How does a small protein grip a surface that is mostly greasy, yet dotted with polar groups that are costly to bury without a partner? That is the problem at this site on YigI, a bacterial medium/long-chain acyl-CoA thioesterase. Helices and their neighbouring loops present leucine, valine and proline alongside glutamine, serine and arginine.

The target sequence: MPVLELLQQVNASAAFNRWCGMEVTQADSGSVELRLPWRAEMGQYSGLLHAGLAATVMETASGFAAATQCGPQVLVTQFSVNCLRPAQGVAFVARARVIKAGKVQSFTQCDLFAVDAAGAEKLVANCQAVLAVGTTPA

The starting minibinder, 66 residues long: GEDVTIAELSERMRRAGLPMNESTLFAEFFAWVAQQYEAEGDLEKARAFVRKALAWFERAVEERRQ

The predicted pose of the binder on its target:
């Protein structure tokens, strides 16, 4: 079974991810792409993607990327988001990769692109995250 | 019951101490998926994913023997 099909099932099992409408579109060890189709409810007051949802999709992609190498027992302990451009598009694509996979922590970077109606992508945000790598809970 | 609980499966996997590889990864993820459906009260899906996780766990155990 490919890692992509695995993560699609993991994503579907998470009620919050279904509510957001996040889709896993590519996955490999340490590398994950999520797509978030635009809905008007995601808009902040000027109709741009709410920064909280931008953070959500990037943090989720980062978590999935780390988990492909460390297993599902990962928790984000810190992330920072830079909003680089107005987030306007018909969809948003988050591409996360693991920078360093340690036994106790994983470090990731994620870029968020706004996709226009012609399919062109523009970088609108980035995210760096630190994840604690856990064992199975007691 | 004939079905292994999530807690029983998690304990078996912890005790086995298998190296992280594809089969172990899939077992861990399907156990995690089962937890999500159990928390939502979808026990039918939770049990189905426990069975998937167990199958991958048993595969990982067999691979270690080789």
């Amino acid at each position: 079974m490919p890692v992509l099909e695995l993560l699609q099932q993991v994503n579907a099992s998470a009620a919050f991810n279904r509510w957001c409408g996040m889709e896993v579109t590519q996955a490999d060890s340490g590398s994950v792409e999520l797509r978030l189709p635009w809905r008007a409810e995601m808009g902040q007051y000027s109709g741009l993607l709410h920064a909280g949802l931008a953070a959500t999709v990037m943090e989720t992609a980062s978590g999935f990327a780390a988990a492909t190498q460390c297993g599902p027992q990962v928790l984000v302990t810190q992330f920072s988001v830079n909003c680089l451009r107005p987030a306007q598009g018909v969809a948003f694509v988050a591409r996360a990769r693991v920078i360093k996979a340690g036994k106790v922590q994983s470090f990731t970077q994620c870029d968020l692109f706004a996709v226009d109606a012609a399919g062109a992508e523009k970088l609108v945000a980035n995210c760096q995250a630190v994840l604690a790598v856990g064992t199975t809970p007691a | 019951g004939e079905d292994v609980t999530i807690a029983e499966l998690s304990e078996r996997m912890r005790r086995a101490g298998l190296p992280m590889n594809e089969s172990t990864l899939f077992a861990e993820f399907f156990a995690w998926v089962a937890q999500q459906y159990e928390a939502e009260g979808d026990l039918e899906k939770a049990r189905a994913f426990v069975r998937k996780a167990l199958a991958w766990f048993e595969r990982a155990v067999e691979e270690r023997r080789q």

Every structure and outcome here is a computational prediction, and none has been tested at the bench. Each round mutates the parent, meaning the best design so far, and is judged against it.

Round 1 makes F26Y in the binder's second helix, and predicted affinity rises. Phe26 rests against the target's Met1 and Leu6. Tyrosine keeps that packing and adds hydrogen bonds to the target backbone at Met1 and Val3, so its hydroxyl probably helps by pairing with exposed peptide groups. Tyr26 is carried forward.

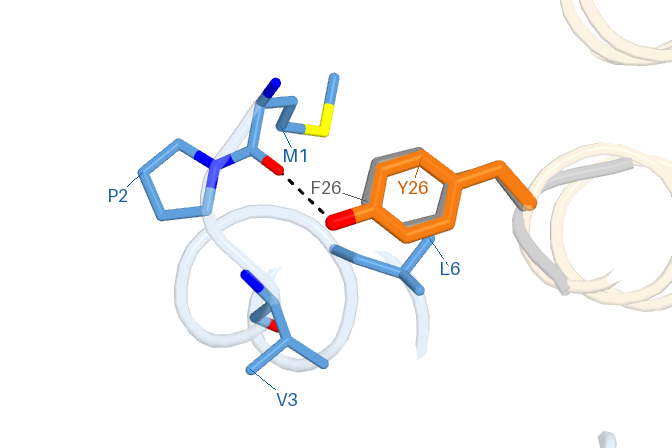
F26Y beside target Met1, Val3 and Leu6, with the old side chain gray, the new one orange and target residues blue. In every panel, a dashed line is a polar contact in that particular model; the text follows the consensus of the predictions, so the two can differ.

Round 2 pairs N21T with Q36N and leaves predicted binding about level. Binder loop position 21 makes no lasting contact with either side chain. On helix 2, the shorter Asn36 gains a hydrogen bond to the target's Ser13, while Tyr26 loses its bond to target Val3, possibly an even trade. The parent stays.

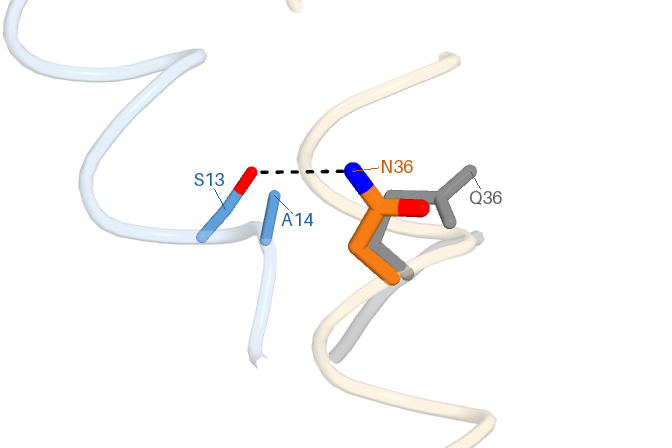
Q36N next to target Ser13 and Ala14.

In round 3, L25Q and E40D are predicted to diminish binding sharply. Position 25 only grazes the target's Ala67 and Thr68, before and after. Farther along helix 2, Glu40 forms a salt bridge with target Arg18 that the shorter aspartate fails to keep. Lost reach and added polarity at 25 could both contribute.

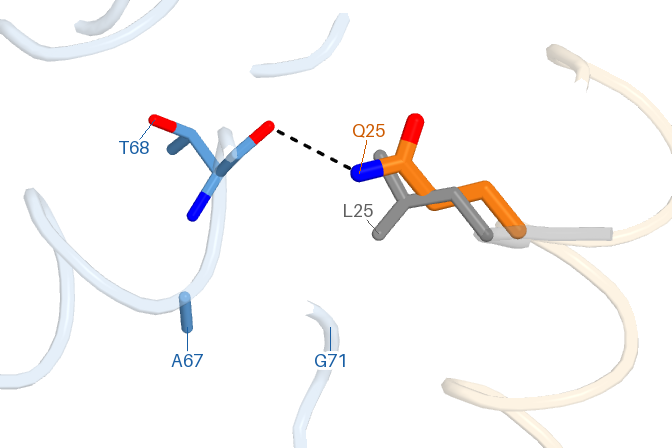
L25Q near target Ala67, Thr68 and Gly71.

Round 4 brings Q36D and F49D, and the variant is far less likely to bind, by the model. In the parent, Gln36 lies against target Ser13 and helix 3's Phe49 against target Gln9. Two carboxylates may be too costly to pull out of water here, but the variant cannot be placed reliably, so its contacts are unknown.

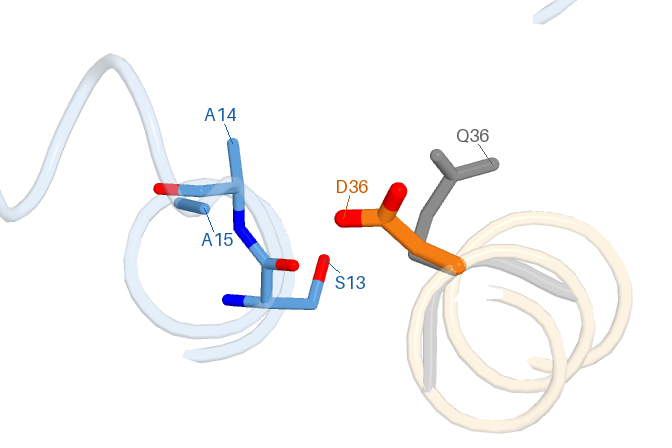
Q36D laid onto the parent's pose, near target Ser13, Ala14 and Ala15.

With W32F and F49Y in round 5, the modelled interface improves. Phe32 covers the target's Val10 and Pro72 as tryptophan did, suggesting that one ring is enough. Tyr49 turns simple packing against target Gln9 into a hydrogen bond, a natural match for an amide. Either mutation could account for the gain, and both enter the parent.

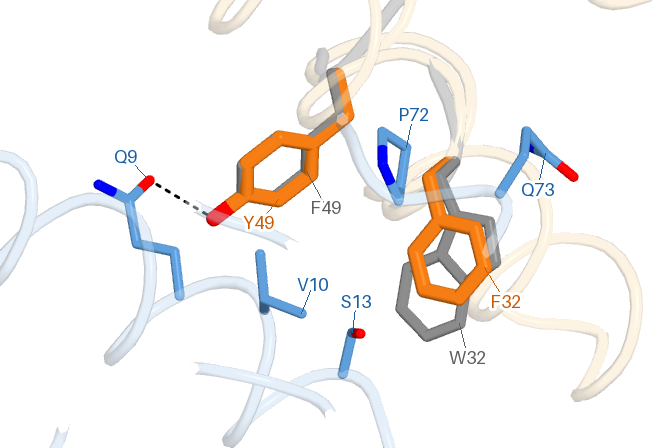
W32F and F49Y with target Gln9, Val10 and Pro72.

Round 6 tries Y26V with F32L, and predicted affinity falls steeply. The binder sits differently: Val26 leaves the target's N-terminus for Pro72, while Leu32 moves from target Val10 and Pro72 to Val3 and Leu6. Removing two rings, along with Tyr26's hydrogen bonds, may leave too little to hold helix 2 in place.

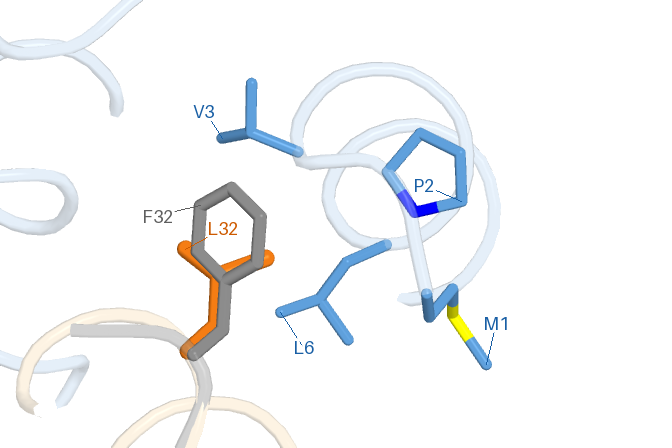
F32L near target Val3 and Leu6, with the old binder laid onto the new pose.

Y37N and E40W, in round 7, are expected to reduce affinity greatly. They remove the ring that leans on target Ser13 and the charge that pairs with target Arg18. No dependable bound arrangement emerges, so the effects of those losses and of tryptophan's bulk cannot be separated.

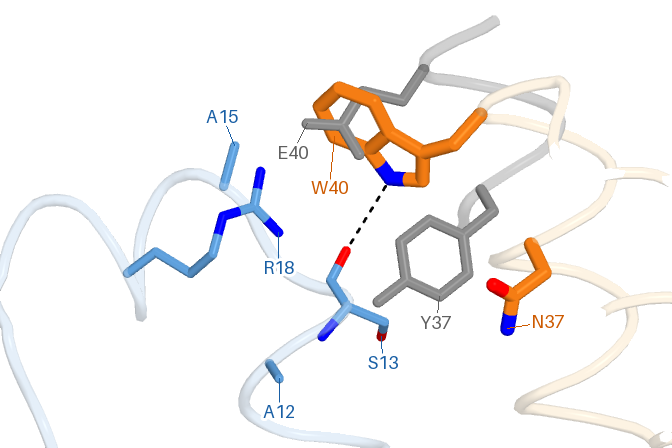
Y37N and E40W with target Ala12, Ser13, Ala15 and Arg18.

Round 8 combines Y26F and F29W, and the modelled interface deteriorates badly. The binder's Phe29 nestles among the target's Leu6, Leu7, Val10, Ala67, Gly71 and Pro72. Trp29 gains a hydrogen bond to the Ala67 backbone but loses Leu6, and the binder shifts, taking Phe26 over to target Pro72. The larger ring may not fit the original arrangement.

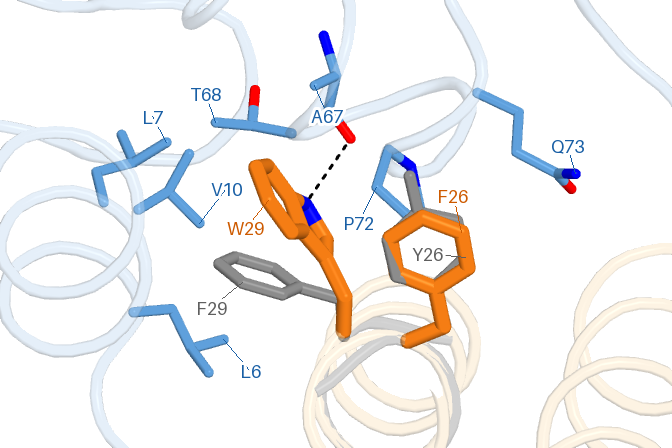
F29W and Y26F near target Leu6, Val10, Ala67 and Pro72, with the old binder laid onto the new pose.

Round 9 makes Q36N and R64A, which together are predicted to boost binding. Asn36 again adds a hydrogen bond to target Ser13, and the binder's Met20 now meets target Cys70. Position 64, on helix 3, has no stable contact either way. Since Q36N brought no gain in round 2, with another partner and parent, the contacts explain this only partly. Both mutations are kept.

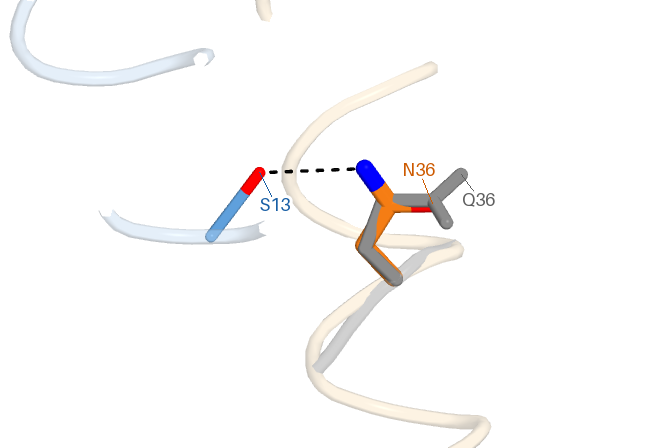
Q36N beside target Ser13.

Round 10 applies Y26F and F29A, and predicted affinity hardly moves. Phe26 lacks the hydrogen bond to target Met1, and Ala29 retains only Leu6 of the ring's many target neighbours. Meanwhile the binder's Leu25 settles against target Leu6 and Thr68, and its Met20 moves to target Gly71. That repacking may compensate for the missing ring. The parent is unchanged.

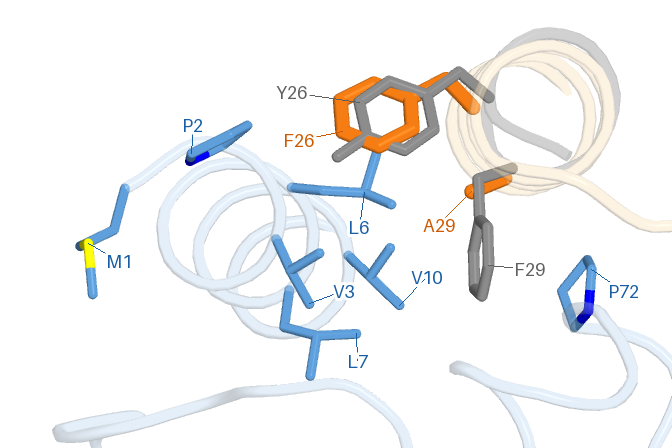
F29A and Y26F with target Met1, Val3, Leu6, Val10 and Pro72.

After M20P and E40Q in round 11, the design is about as likely to bind, by the model, and the parent stands. Pro20 gives up the loop's contact with target Cys70. Gln40 replaces the salt bridge with hydrogen bonds to the target's Arg18 and Ser13 backbone, which suggests that reach and polarity matter more here than charge.

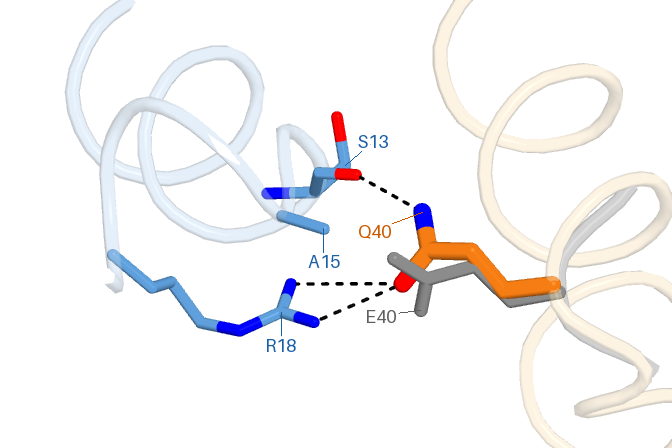
E40Q with target Ser13, Ala15 and Arg18.

Round 12 introduces A7R and F32M, with no real change in expected affinity. Position 7, on the binder's first helix, stays out of the interface. Met32 holds target Pro72 but lets go of Val10, so a flexible nonpolar chain appears to be a passable substitute for the ring. Neither mutation is kept.

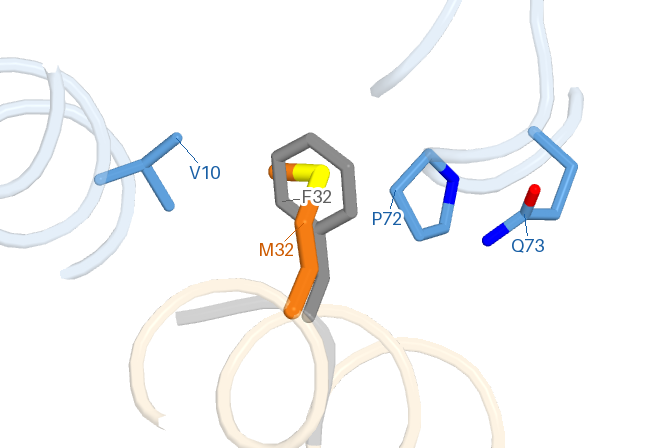
F32M near target Val10, Pro72 and Gln73.

In round 13, F32Y and E40Q leave the modelled interface on a par with the parent, which remains. Tyr32 covers target Val10 and Pro72 as phenylalanine does, and its hydroxyl finds no partner on the target. Gln40 repeats its hydrogen bonds from round 11.

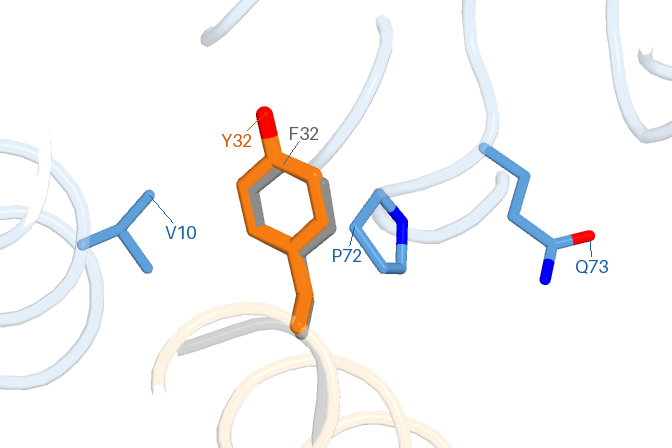
F32Y beside target Val10, Pro72 and Gln73.

Round 14 tests L25F with Y49L, and predicted affinity falls. Phe25 makes fuller contact than leucine, reaching the target's Val3, Leu6, Thr68 and Gly71. Leu49, however, cannot hydrogen bond through its side chain to target Gln9, and the binder's Lys52 loses its bond there too. Leaving that amide unpartnered plausibly outweighs the extra packing.

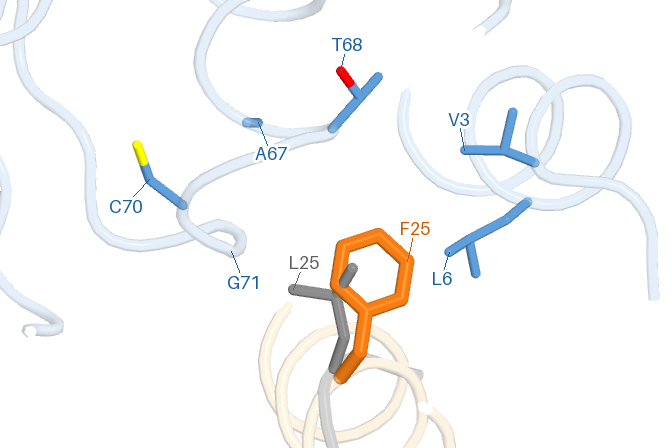
L25F among target Val3, Leu6, Thr68 and Gly71.

F30I, alone in round 15, is expected to reduce affinity. The binder's Phe30 spans target Met1 and Leu6, whereas isoleucine reaches only Leu6. The bond from Tyr49 to target Gln9 also disappears. The ring seems both to cover more surface and to help keep neighbouring contacts aligned.

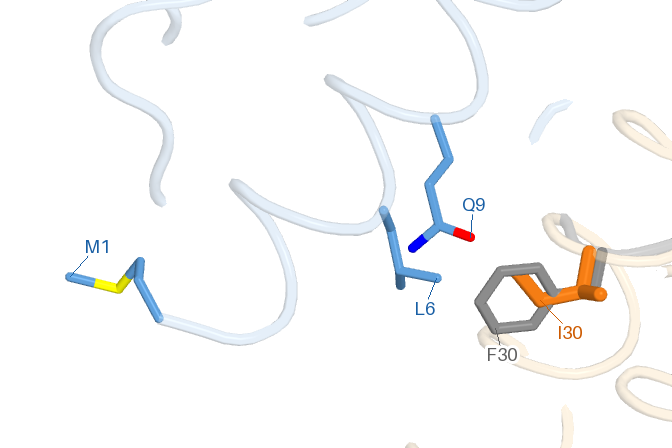
F30I with target Met1, Leu6 and Gln9.

Round 16 joins F29V to N36T, and the modelled interface deteriorates severely. Val29 touches only the target's Leu6 and Pro72, and Thr36 stays against target Ser13 without asparagine's hydrogen bond. Between them, the binder's Phe32 and Val33 lose target Val10 and Ser13 respectively, as though helix 2 were loosening along its length.

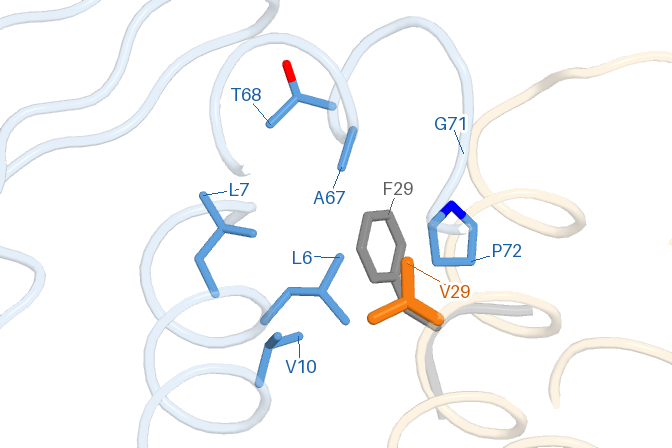
F29V among target Leu6, Leu7, Val10, Ala67 and Pro72.

Round 17 makes K52I on helix 3, and predicted binding is essentially unchanged. Lysine's hydrogen bond to target Gln9 goes, and isoleucine offers no steady contact in return. That bond looks dispensable, perhaps because the binder's Tyr49 still serves the same amide. The parent keeps Lys52.

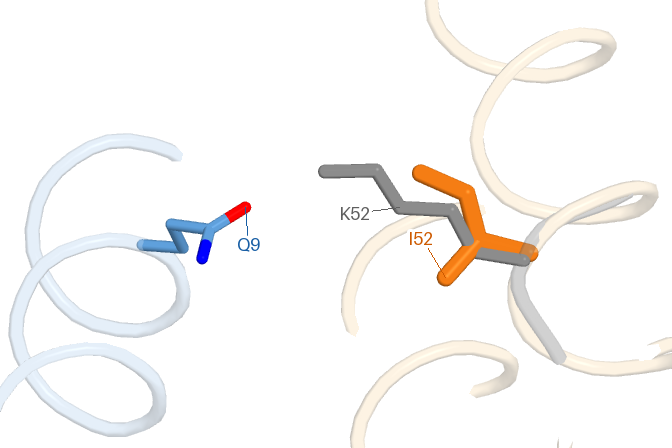
K52I near target Gln9.

Round 18 takes F29V by itself, and the design is less likely to bind, by the model. Valine keeps target Leu6 and Pro72 but abandons Leu7, Val10, Ala67 and Gly71. Size alone cannot be the reason, since the smaller alanine was tolerated alongside Y26F. The difference may be that the binder's Leu25 and Met20 gain no compensating contacts here.

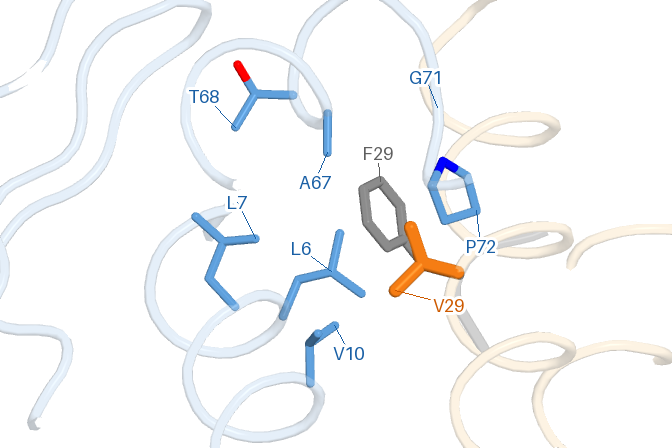
F29V facing target Leu6, Val10, Gly71 and Pro72.

In round 19, Y37L is predicted to diminish binding greatly. Both side chains lie against target Ser13. The binder's Lys52 loses its bond to target Gln9, but round 17 suggests that costs little, and Glu40 even gains a bond to the target's Ala15 backbone. The contacts do not explain so large a drop.

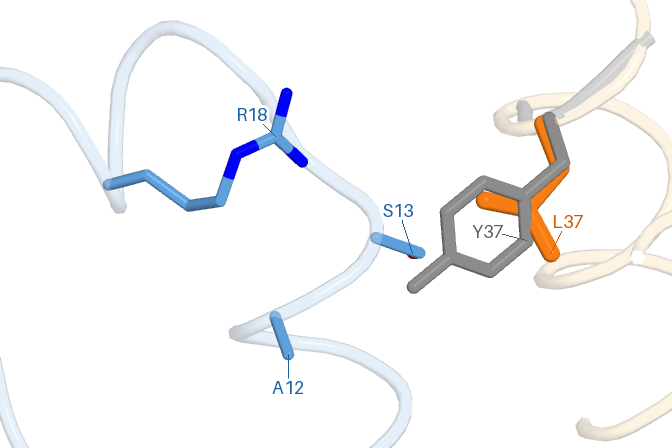
Y37L with target Ala12, Ser13 and Arg18.

The best design overall is the round 9 variant, carrying F26Y, W32F, Q36N, F49Y and R64A. Its interface is modelled with confidence, and it is predicted to be far more likely to bind than the start.

Its sequence: GEDVTIAELSERMRRAGLPMNESTLYAEFFAFVAQNYEAEGDLEKARAYVRKALAWFERAVEEARQ

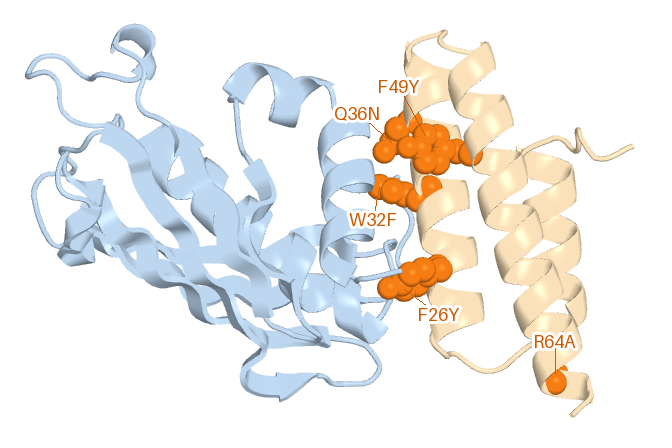
The final complex, with the target pale blue, the binder pale orange and side chains that differ from the start as orange spheres.

For this target, the predictions favor a binder helix with an aromatic face. Tyr26 and Phe30 cover the target's Met1 and Leu6, with the tyrosine also bonding to the backbone. Phe29 sits between the target's first helix and the stretch from Ala67 to Pro72. Position 32, over target Val10 and Pro72, is more forgiving, with tyrosine and methionine variants matching phenylalanine.

Around that face, the predictions favor polar partners of suitable reach: Asn36 for target Ser13, Tyr49 for target Gln9, and glutamate or glutamine at 40 for target Arg18. Tyr37 is worth keeping, while the binder's Met20 and Lys52 appear replaceable. The clearest things to avoid are valine at 29, isoleucine at 30 and leucine at 37. Paired mutations also cast suspicion on tryptophan at 29 or 40, aspartate at 36, 40 or 49, and removing the rings at 26 and 32 together.